A nanobody against ubiquitin-like small modifier protein 1

We start with a nanobody that sits with its CDR2 and CDR3 loops against ubiquitin-like small modifier protein 1 from Candidatus Binatus sp.

The target sequence: MSIAMVFHLPSALRRFAGDNEVVEMGLALDVRMTISDAFVMLGGDYPAIRQRVLDDQNNIRRHVNVFVNGENVRFMQGGQTQVSNDSEVWIYPALSGG

The starting nanobody, numbered sequentially: QVQLVESGGGLVQAGGSLRLSCAVSGRISDGYALGWFRQAPGKEREFVAGIYWIIGTTYVADSAKGRFTISRDNAKNSVYLQMDSLKPEDTALYYCAAVNMLRGGSPTDPNGVDYWGQGTQVTVSS

A model of the two together, with the target as the first chain:
Amino acid sequence: MSIAMVFHLPSALRRFAGDNEVVEMGLALDVRMTISDAFVMLGGDYPAIRQRVLDDQNNIRRHVNVFVNGENVRFMQGGQTQVSNDSEVWIYPALSGG
Amino acid sequence: QVQLVESGGGLVQAGGSLRLSCAVSGRISDGYALGWFRQAPGKEREFVAGIYWIIGTTYVADSAKGRFTISRDNAKNSVYLQMDSLKPEDTALYYCAAVNMLRGGSPTDPNGVDYWGQGTQVTVSS
């Protein structure tokens, strides 16, 4: 039984979270939200992470890959993919040529 | 610095309704949940209802489900608890609370609360 949703940060994003590999977000049992809303909430303490993942319209940026429980959300409901207190999220921002 | 100010408590007969208000002063970050806890005489403080501030998702304790509704008004920077079908067992001091969900932990645990209001008394008579 998990009481927290977990964001697993790639090395490129850890500097925005005090070099932590993981950020947790507390969710009440049975609460659901979209992955985009979860990143909006994450931006409360980690604005740079939100900025790298979501655009100004709160859509996941085209070159960022987000996995929920091992599945890329692009093959699910994208930013509308539902997450909960048991969800594990991996973020793979695209490498930029500059 | 966040301050929470409750209002709307009072005396009501069983079966009646009350609406509690919690005015928030200061800035609430996007990762917060706001909610209500209550404490009856001789009991520990218990969770009643909560709302994820920026996204609006709600969660309600089993004892209040179907009778109490939590909502927010972003324009007034306020959270409300609509209490219907009140019972004498609902008599308690009701506290507004704010919890930073990015610190981990359970949102229904009073030990995780970052900011408390002063409380407003609700008394339900037979």
């Amino acid at each position: 039984m998990s009481i927290a949703m977990v964001f697993h940060l790639p090395s490129a994003l850890r500097r925005f979270a005090g070099d932590n590999e993981v950020v947790e977000m507390g969710l009440a049992l049975d609460v659901r939200m979209t992955i985009s809303d979860a990143f909006v909430m994450l931006g409360g303490d980690y604005p740079a992470i939100r900025q790298r993942v979501l655009d100004d319209q709160n859509n996941i940026r085209r070159h960022v890959n987000v996995f929920v429980n091992g599945e890329n959300v692009r093959f699910m409901q994208g930013g509308q993919t539902q997450v909960s207190n048991d969800s594990e999220v991996w973020i793979y921002p695209a490498l930029s040529g500059g | 610095q966040v301050q929470l100010v409750e209002s709307g408590g009072g005396l009501v007969q069983a079966g009646g309704s009350l609406r509690l208000s919690c005015a928030v002063s200061g800035r609430i970050s996007d990762g917060y949940a706001l909610g209500w806890f209550r404490q009856a005489p001789g009991k520990e403080r218990e969770f009643v209802a909560g709302i994820y501030w920026i996204i609006g998702t709600t969660y309600v304790a089993d004892s209040a489900k179907g009778r109490f509704t939590i909502s927010r008004d972003n324009a007034k920077n306020s959270v409300y608890l609509q209490m219907d079908s009140l019972k004498p067992e609902d008599t308690a001091l009701y506290y507004c609370a704010a919890v930073n969900m990015l610190r981990g932990g359970s949102p229904t645990d009073p030990n995780g609360v970052d900011y408390w209001g002063q409380g407003t008394q609700v008394t339900v008579s037979s």

CDR2 covers a greasy patch around the target's Leu27, Val31, Met33 and Met41. CDR3 reaches from the target's Met25 across to its Asp45, while CDR1 touches its Gly44. The structures and binding effects you will meet are computed predictions, not experimental findings. Each variant is built on, and compared with, the best design so far, the incumbent.

1. We begin in CDR2 with p.Tyr52Glu. The tyrosine lies against the target's Leu27, Val31 and Met41 and hydrogen-bonds to its Ala28 backbone. The model suggests that the replacement leaves affinity far lower than before. No reliable pose emerges, but burying a charge among hydrophobic side chains is probably costly.

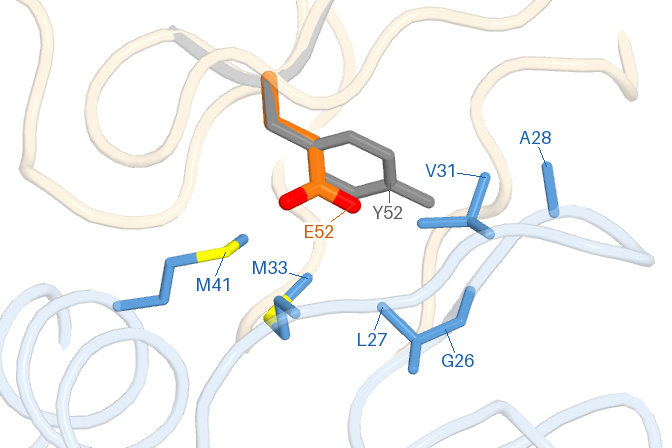
The p.Tyr52Glu variant laid onto the earlier design's pose near target Leu27, Val31 and Met41, with the old side chain gray, the new orange and target residues blue. Only one of the repeated predictions is pictured each time, with dashes for its possible hydrogen bonds; the text counts only contacts that most of the models share.

2. With p.His in mind as another ring, take p.Tyr52His, on the same patch. If it is introduced, the predicted verdict for binding is severe impairment. Again the complex is uncertain. Histidine is shorter and more polar, so it probably matches neither tyrosine's packing nor its hydroxyl's reach.

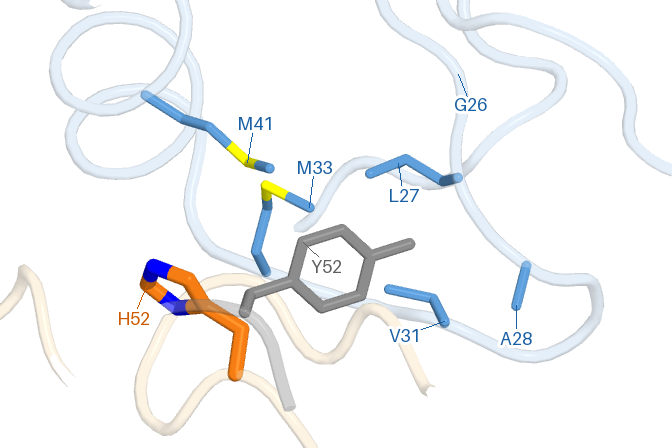
The p.Tyr52His replacement beside target Leu27, Ala28, Val31 and Met41.

3. In CDR1, p.Ser29Tyr changes a serine that rests on the target's Gly44. In the incumbent, this replacement seems highly unfavorable to predicted binding. The model cannot place the nanobody with confidence. Perhaps a large ring has no room so near the target's backbone.

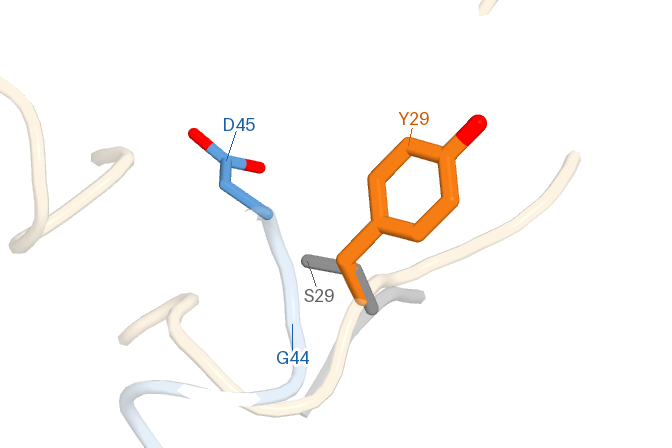
The p.Ser29Tyr replacement beside target Gly44 and Asp45.

4. Now to CDR3 and p.Gly104Thr, where the glycine only grazes the target's Glu24 and Gly26. This makes predicted binding essentially no different. Threonine still brushes the target's Gly26, and the nanobody's Leu102 slips off the target's Gly44. The position appears too peripheral to matter much.

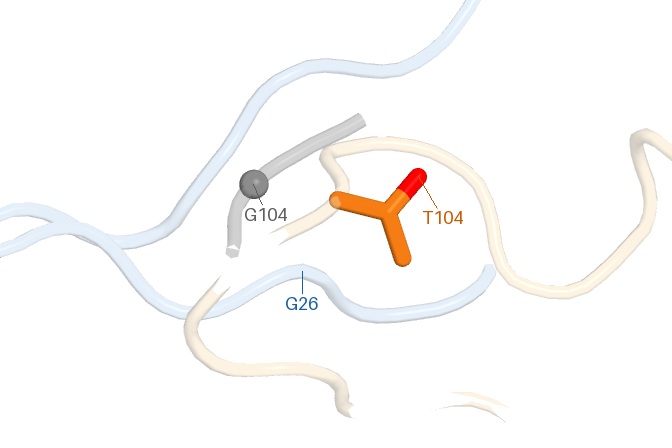
The p.Gly104Thr replacement beside target Gly26.

5. Further along CDR3 comes p.Pro107Val. The proline leans on the target's Leu27 and Ala28. The replacement is computed to be unfavorable for binding. Valine keeps those partners and adds the target's Gly26, while our Leu102 leaves its Gly44. These contacts hardly explain the decline; proline's ring may be bracing the loop.

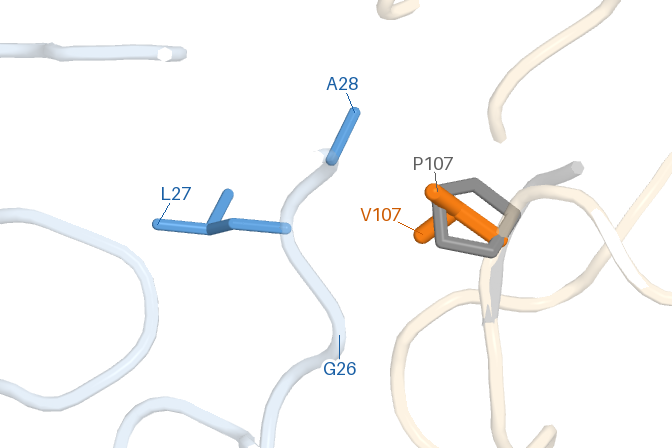
The p.Pro107Val replacement beside target Gly26, Leu27 and Ala28.

6. Back in CDR1, p.Gly31Trp alters a glycine that skims the target's Met41 and Gly44. The model suggests that it leaves affinity much lower than before. There is no trustworthy pose to inspect, though the gap may simply be too narrow for an indole.

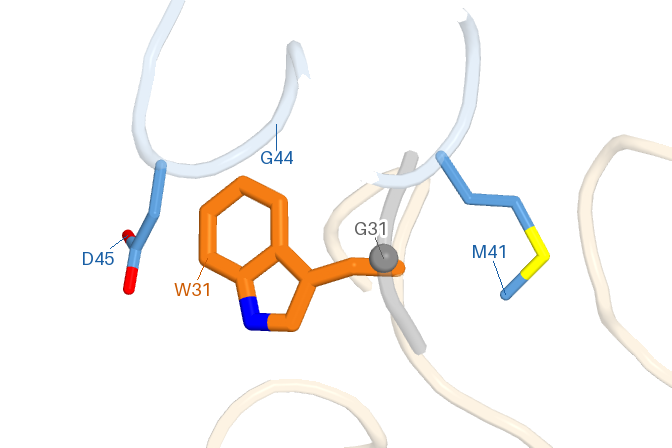
The p.Gly31Trp replacement beside target Met41, Gly44 and Asp45.

7. At that same lightly touching glycine, consider p.Gly31Arg. If it is introduced, the modelled verdict is major impairment, again without a dependable pose. You might expect arginine to pair with the target's nearby Asp45, but bulk looks like the problem it shares with tryptophan.

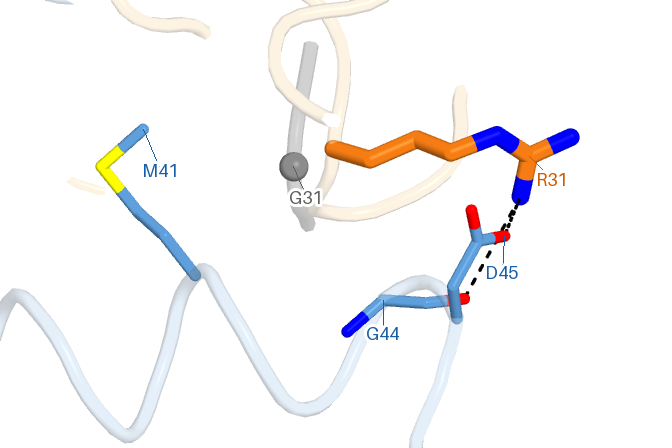
The p.Gly31Arg replacement beside target Met41, Gly44 and Asp45.

8. In CDR2, p.Thr57Ile changes a threonine in faint contact with the target's Val31 and Arg32. Placed in the incumbent, it seems favorable to predicted binding. Isoleucine settles against the target's Val31 and Met33, so exchanging a hydroxyl for more hydrocarbon probably extends the hydrophobic interface. This variant becomes the incumbent.

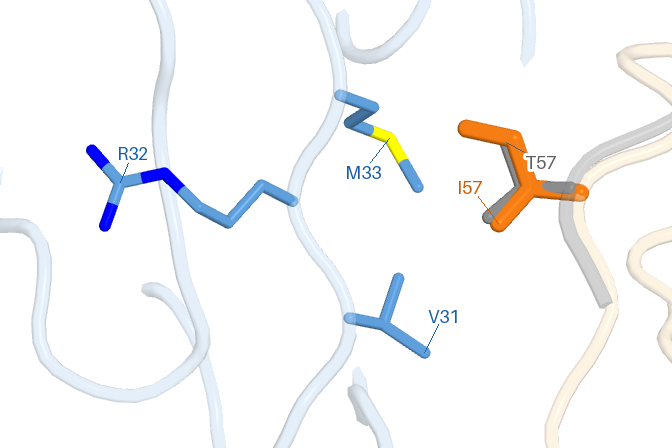
The p.Thr57Ile replacement beside target Val31, Arg32 and Met33.

9. With p.Gly31Ala we revisit the glycine beside the target's Met41 and Gly44. It leaves expected binding about the same. Alanine grazes those residues and the target's Asp45. Our Ser106 gains a backbone hydrogen bond with the target's Ser2, while our Leu102 loses its hold on the target's Gly44. Apparently a methyl fits where larger groups do not.

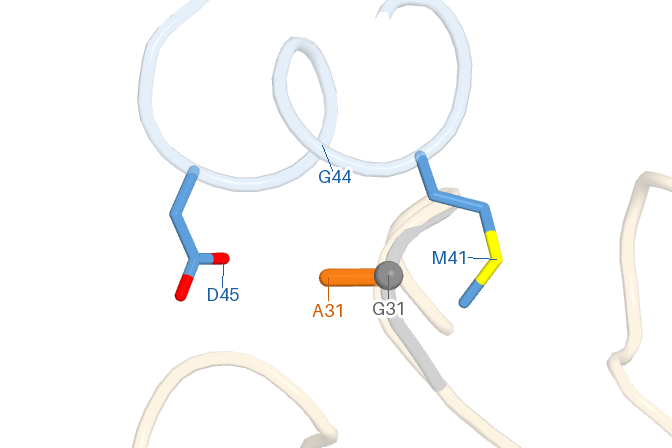
The p.Gly31Ala replacement beside target Met41, Gly44 and Asp45.

10. Next is p.Ile55Met in CDR2, where isoleucine nestles against the target's Met33, Asp37 and Met41. The replacement is predicted to be unfavorable for binding. Methionine trades the target's Met33 for its Val40, which our Ile54 stops touching. The incumbent's salt bridge from our Asp30 to the target's Arg50 also disappears. A compact, branched side chain probably seats this loop better.

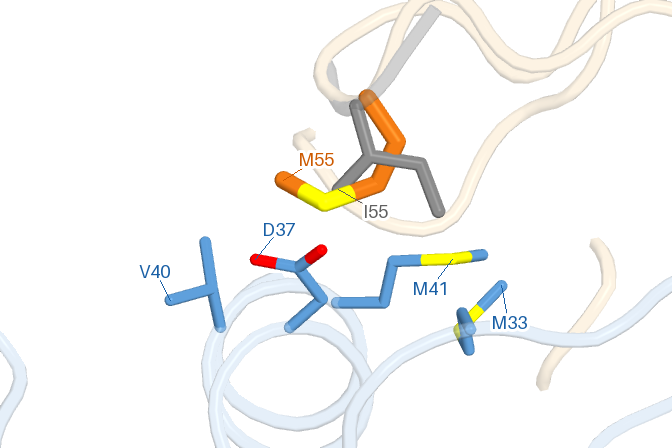
The p.Ile55Met replacement beside target Met33, Asp37, Val40 and Met41.

11. With p.Gly104Asn we return to the glycine near the target's Glu24 and Gly26. The model suggests that affinity stays roughly where it was. Asparagine finds no lasting partner, which, as with threonine, suggests a position outside the working interface.

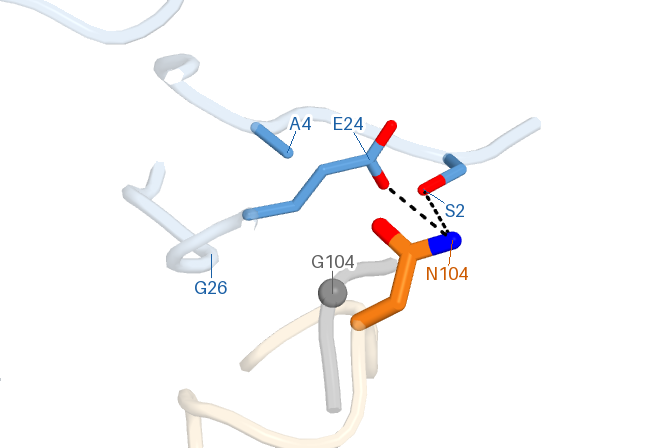
The p.Gly104Asn replacement near target Ser2, Glu24 and Gly26.

12. Now take p.Leu102Trp. This CDR3 leucine tucks among the target's Met25, Leu42, Gly44, Asp45 and Tyr46. If tryptophan is introduced, the computed verdict is drastic impairment. No convincing complex forms in the model, plausibly because the ring overfills a hollow that suits leucine.

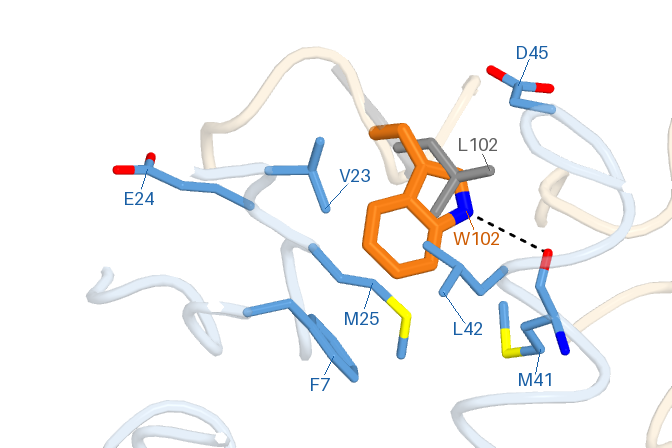
The p.Leu102Trp replacement beside target Met25, Leu42 and Asp45.

13. Nearby, p.Asn100His changes an asparagine hydrogen-bonded to the target's Asp45. In the incumbent, it seems unfavorable to predicted binding. Histidine keeps that bond, but our Ser29 and Leu102 both leave the target's Gly44, and our Asp30 parts from its Arg50. The larger ring may nudge the neighboring loops away.

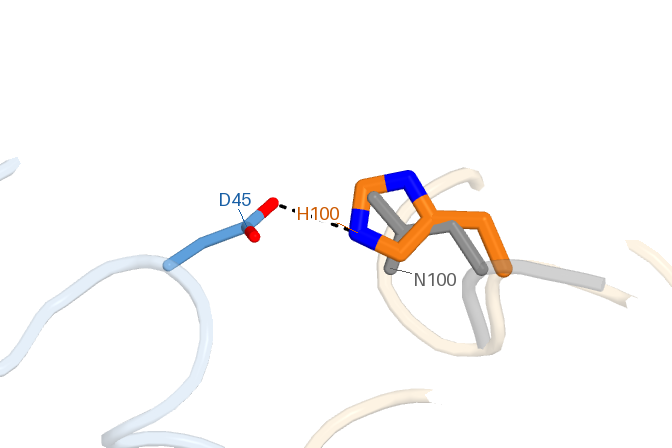
The p.Asn100His replacement beside target Asp45.

14. Next door is p.Met101Val. The methionine touches the target's Gly26 and Met41, and its backbone hydrogen-bonds to that glycine's backbone. The replacement makes predicted binding stronger. Valine gives up the target's Met41 but keeps both interactions with its Gly26, which our Pro107 now also touches. Branching near the backbone may steady the loop, though the contacts alone don't establish that. We carry this variant forward as the incumbent.

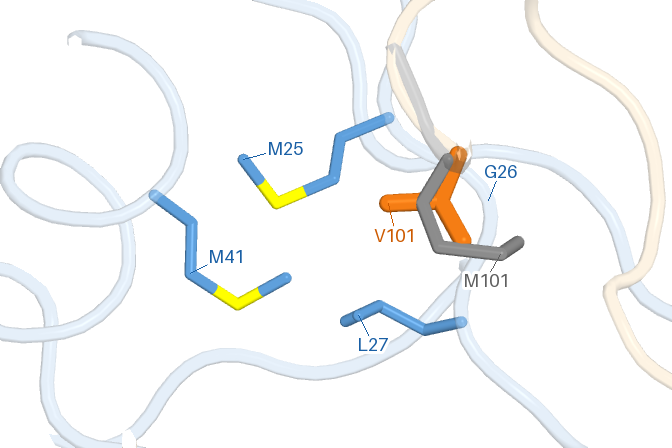
The p.Met101Val replacement beside target Met25, Gly26, Leu27 and Met41.

15. Also in CDR3, p.Ser106Asp changes a serine that just reaches the target's Ser2. It is modelled as neutral for binding. Aspartate makes no persistent contact, so its charge presumably stays in water.

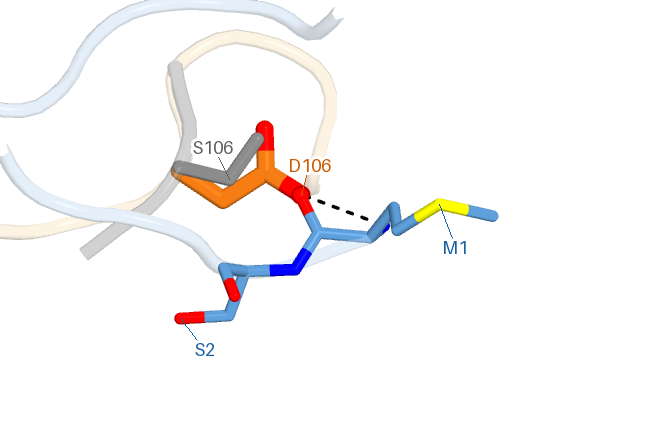
The p.Ser106Asp replacement near target Met1 and Ser2.

16. In the same loop, p.Arg103His replaces an arginine that brushes the target's Glu24. The model suggests that it leaves affinity about where it was. Histidine grazes the target's Asp45 instead, and our Leu102 drifts from its Gly44. The arginine's charge probably contributes little.

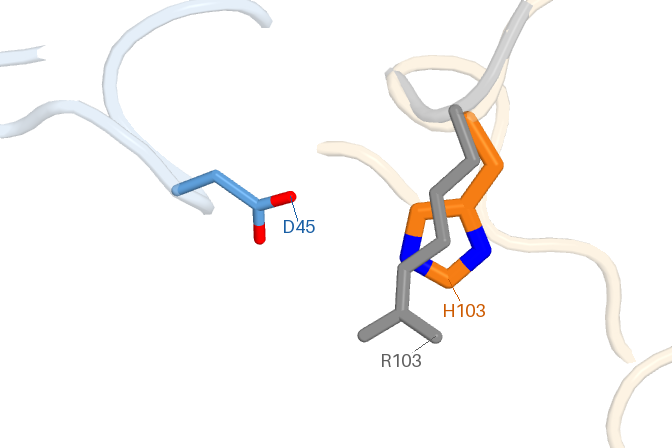
The p.Arg103His replacement beside target Asp45.

17. With p.Leu102Pro we revisit the leucine lodged between the target's Met25 and Tyr46. If proline is introduced, the predicted verdict is impairment. It holds only the target's Leu42 and Asp45. Our Val101 picks up the target's Met25 and Met41, and our Arg103 its Asp45. But our Val101 and Tyr52 lose their hydrogen bonds to the target's Gly26 backbone, and our Ile54 leaves its Val40. Proline probably underfills the hollow and bends the loop.

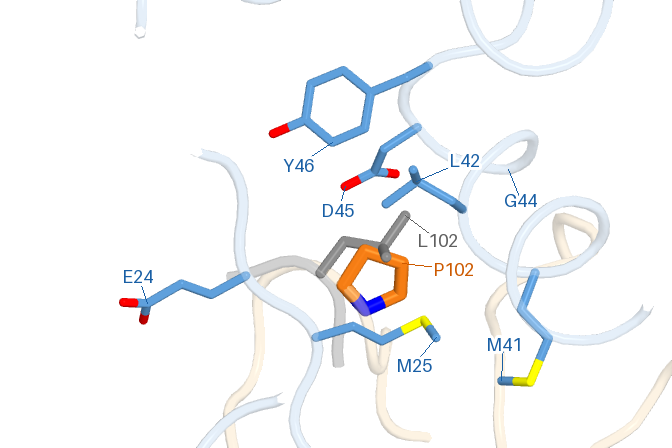
The p.Leu102Pro replacement beside target Met25, Leu42, Asp45 and Tyr46.

The best design overall is therefore p.Thr57Ile + p.Met101Val, with a confidently modelled interface and predicted binding far better than at the start.

Its sequence: QVQLVESGGGLVQAGGSLRLSCAVSGRISDGYALGWFRQAPGKEREFVAGIYWIIGITYVADSAKGRFTISRDNAKNSVYLQMDSLKPEDTALYYCAAVNVLRGGSPTDPNGVDYWGQGTQVTVSS

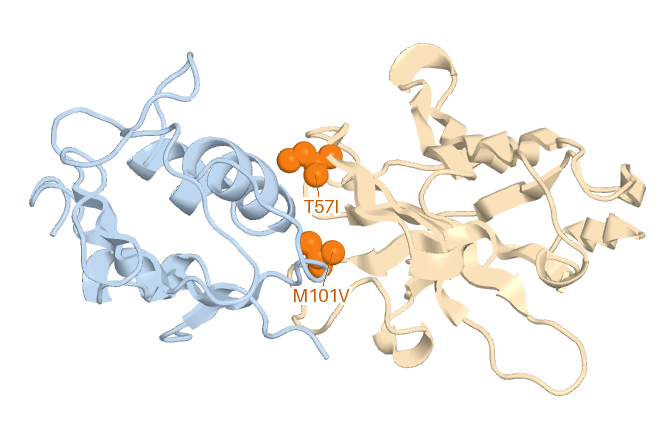
The whole final complex, with the target pale blue, the nanobody pale orange and the side chains of p.Thr57Ile + p.Met101Val as orange spheres.

So what does this target want? The predictions favor a hydrophobic CDR2 over its Leu27, Val31, Met33 and Met41. That means our Tyr52, which also hydrogen-bonds to the target's Gly26 and Ala28 backbone, with branched isoleucines at nanobody positions 55 and 57. Our Ile54 and Tyr59 add packing, but are untested.

In CDR3, the predictions favor Asn100 facing the target's Asp45, Val101 paired with the target's Gly26 backbone, Leu102 filling the hollow, and Pro107 against the target's Leu27 and Ala28. Nanobody positions 103, 104 and 106 tolerate the replacements tried, without gain. What the predictions disfavor in the nanobody is bulk at CDR1 positions 29 and 31, a charged or shorter polar residue at 52, a flexible methionine at 55, a ring at 100, and either an oversized side chain or a proline at 102.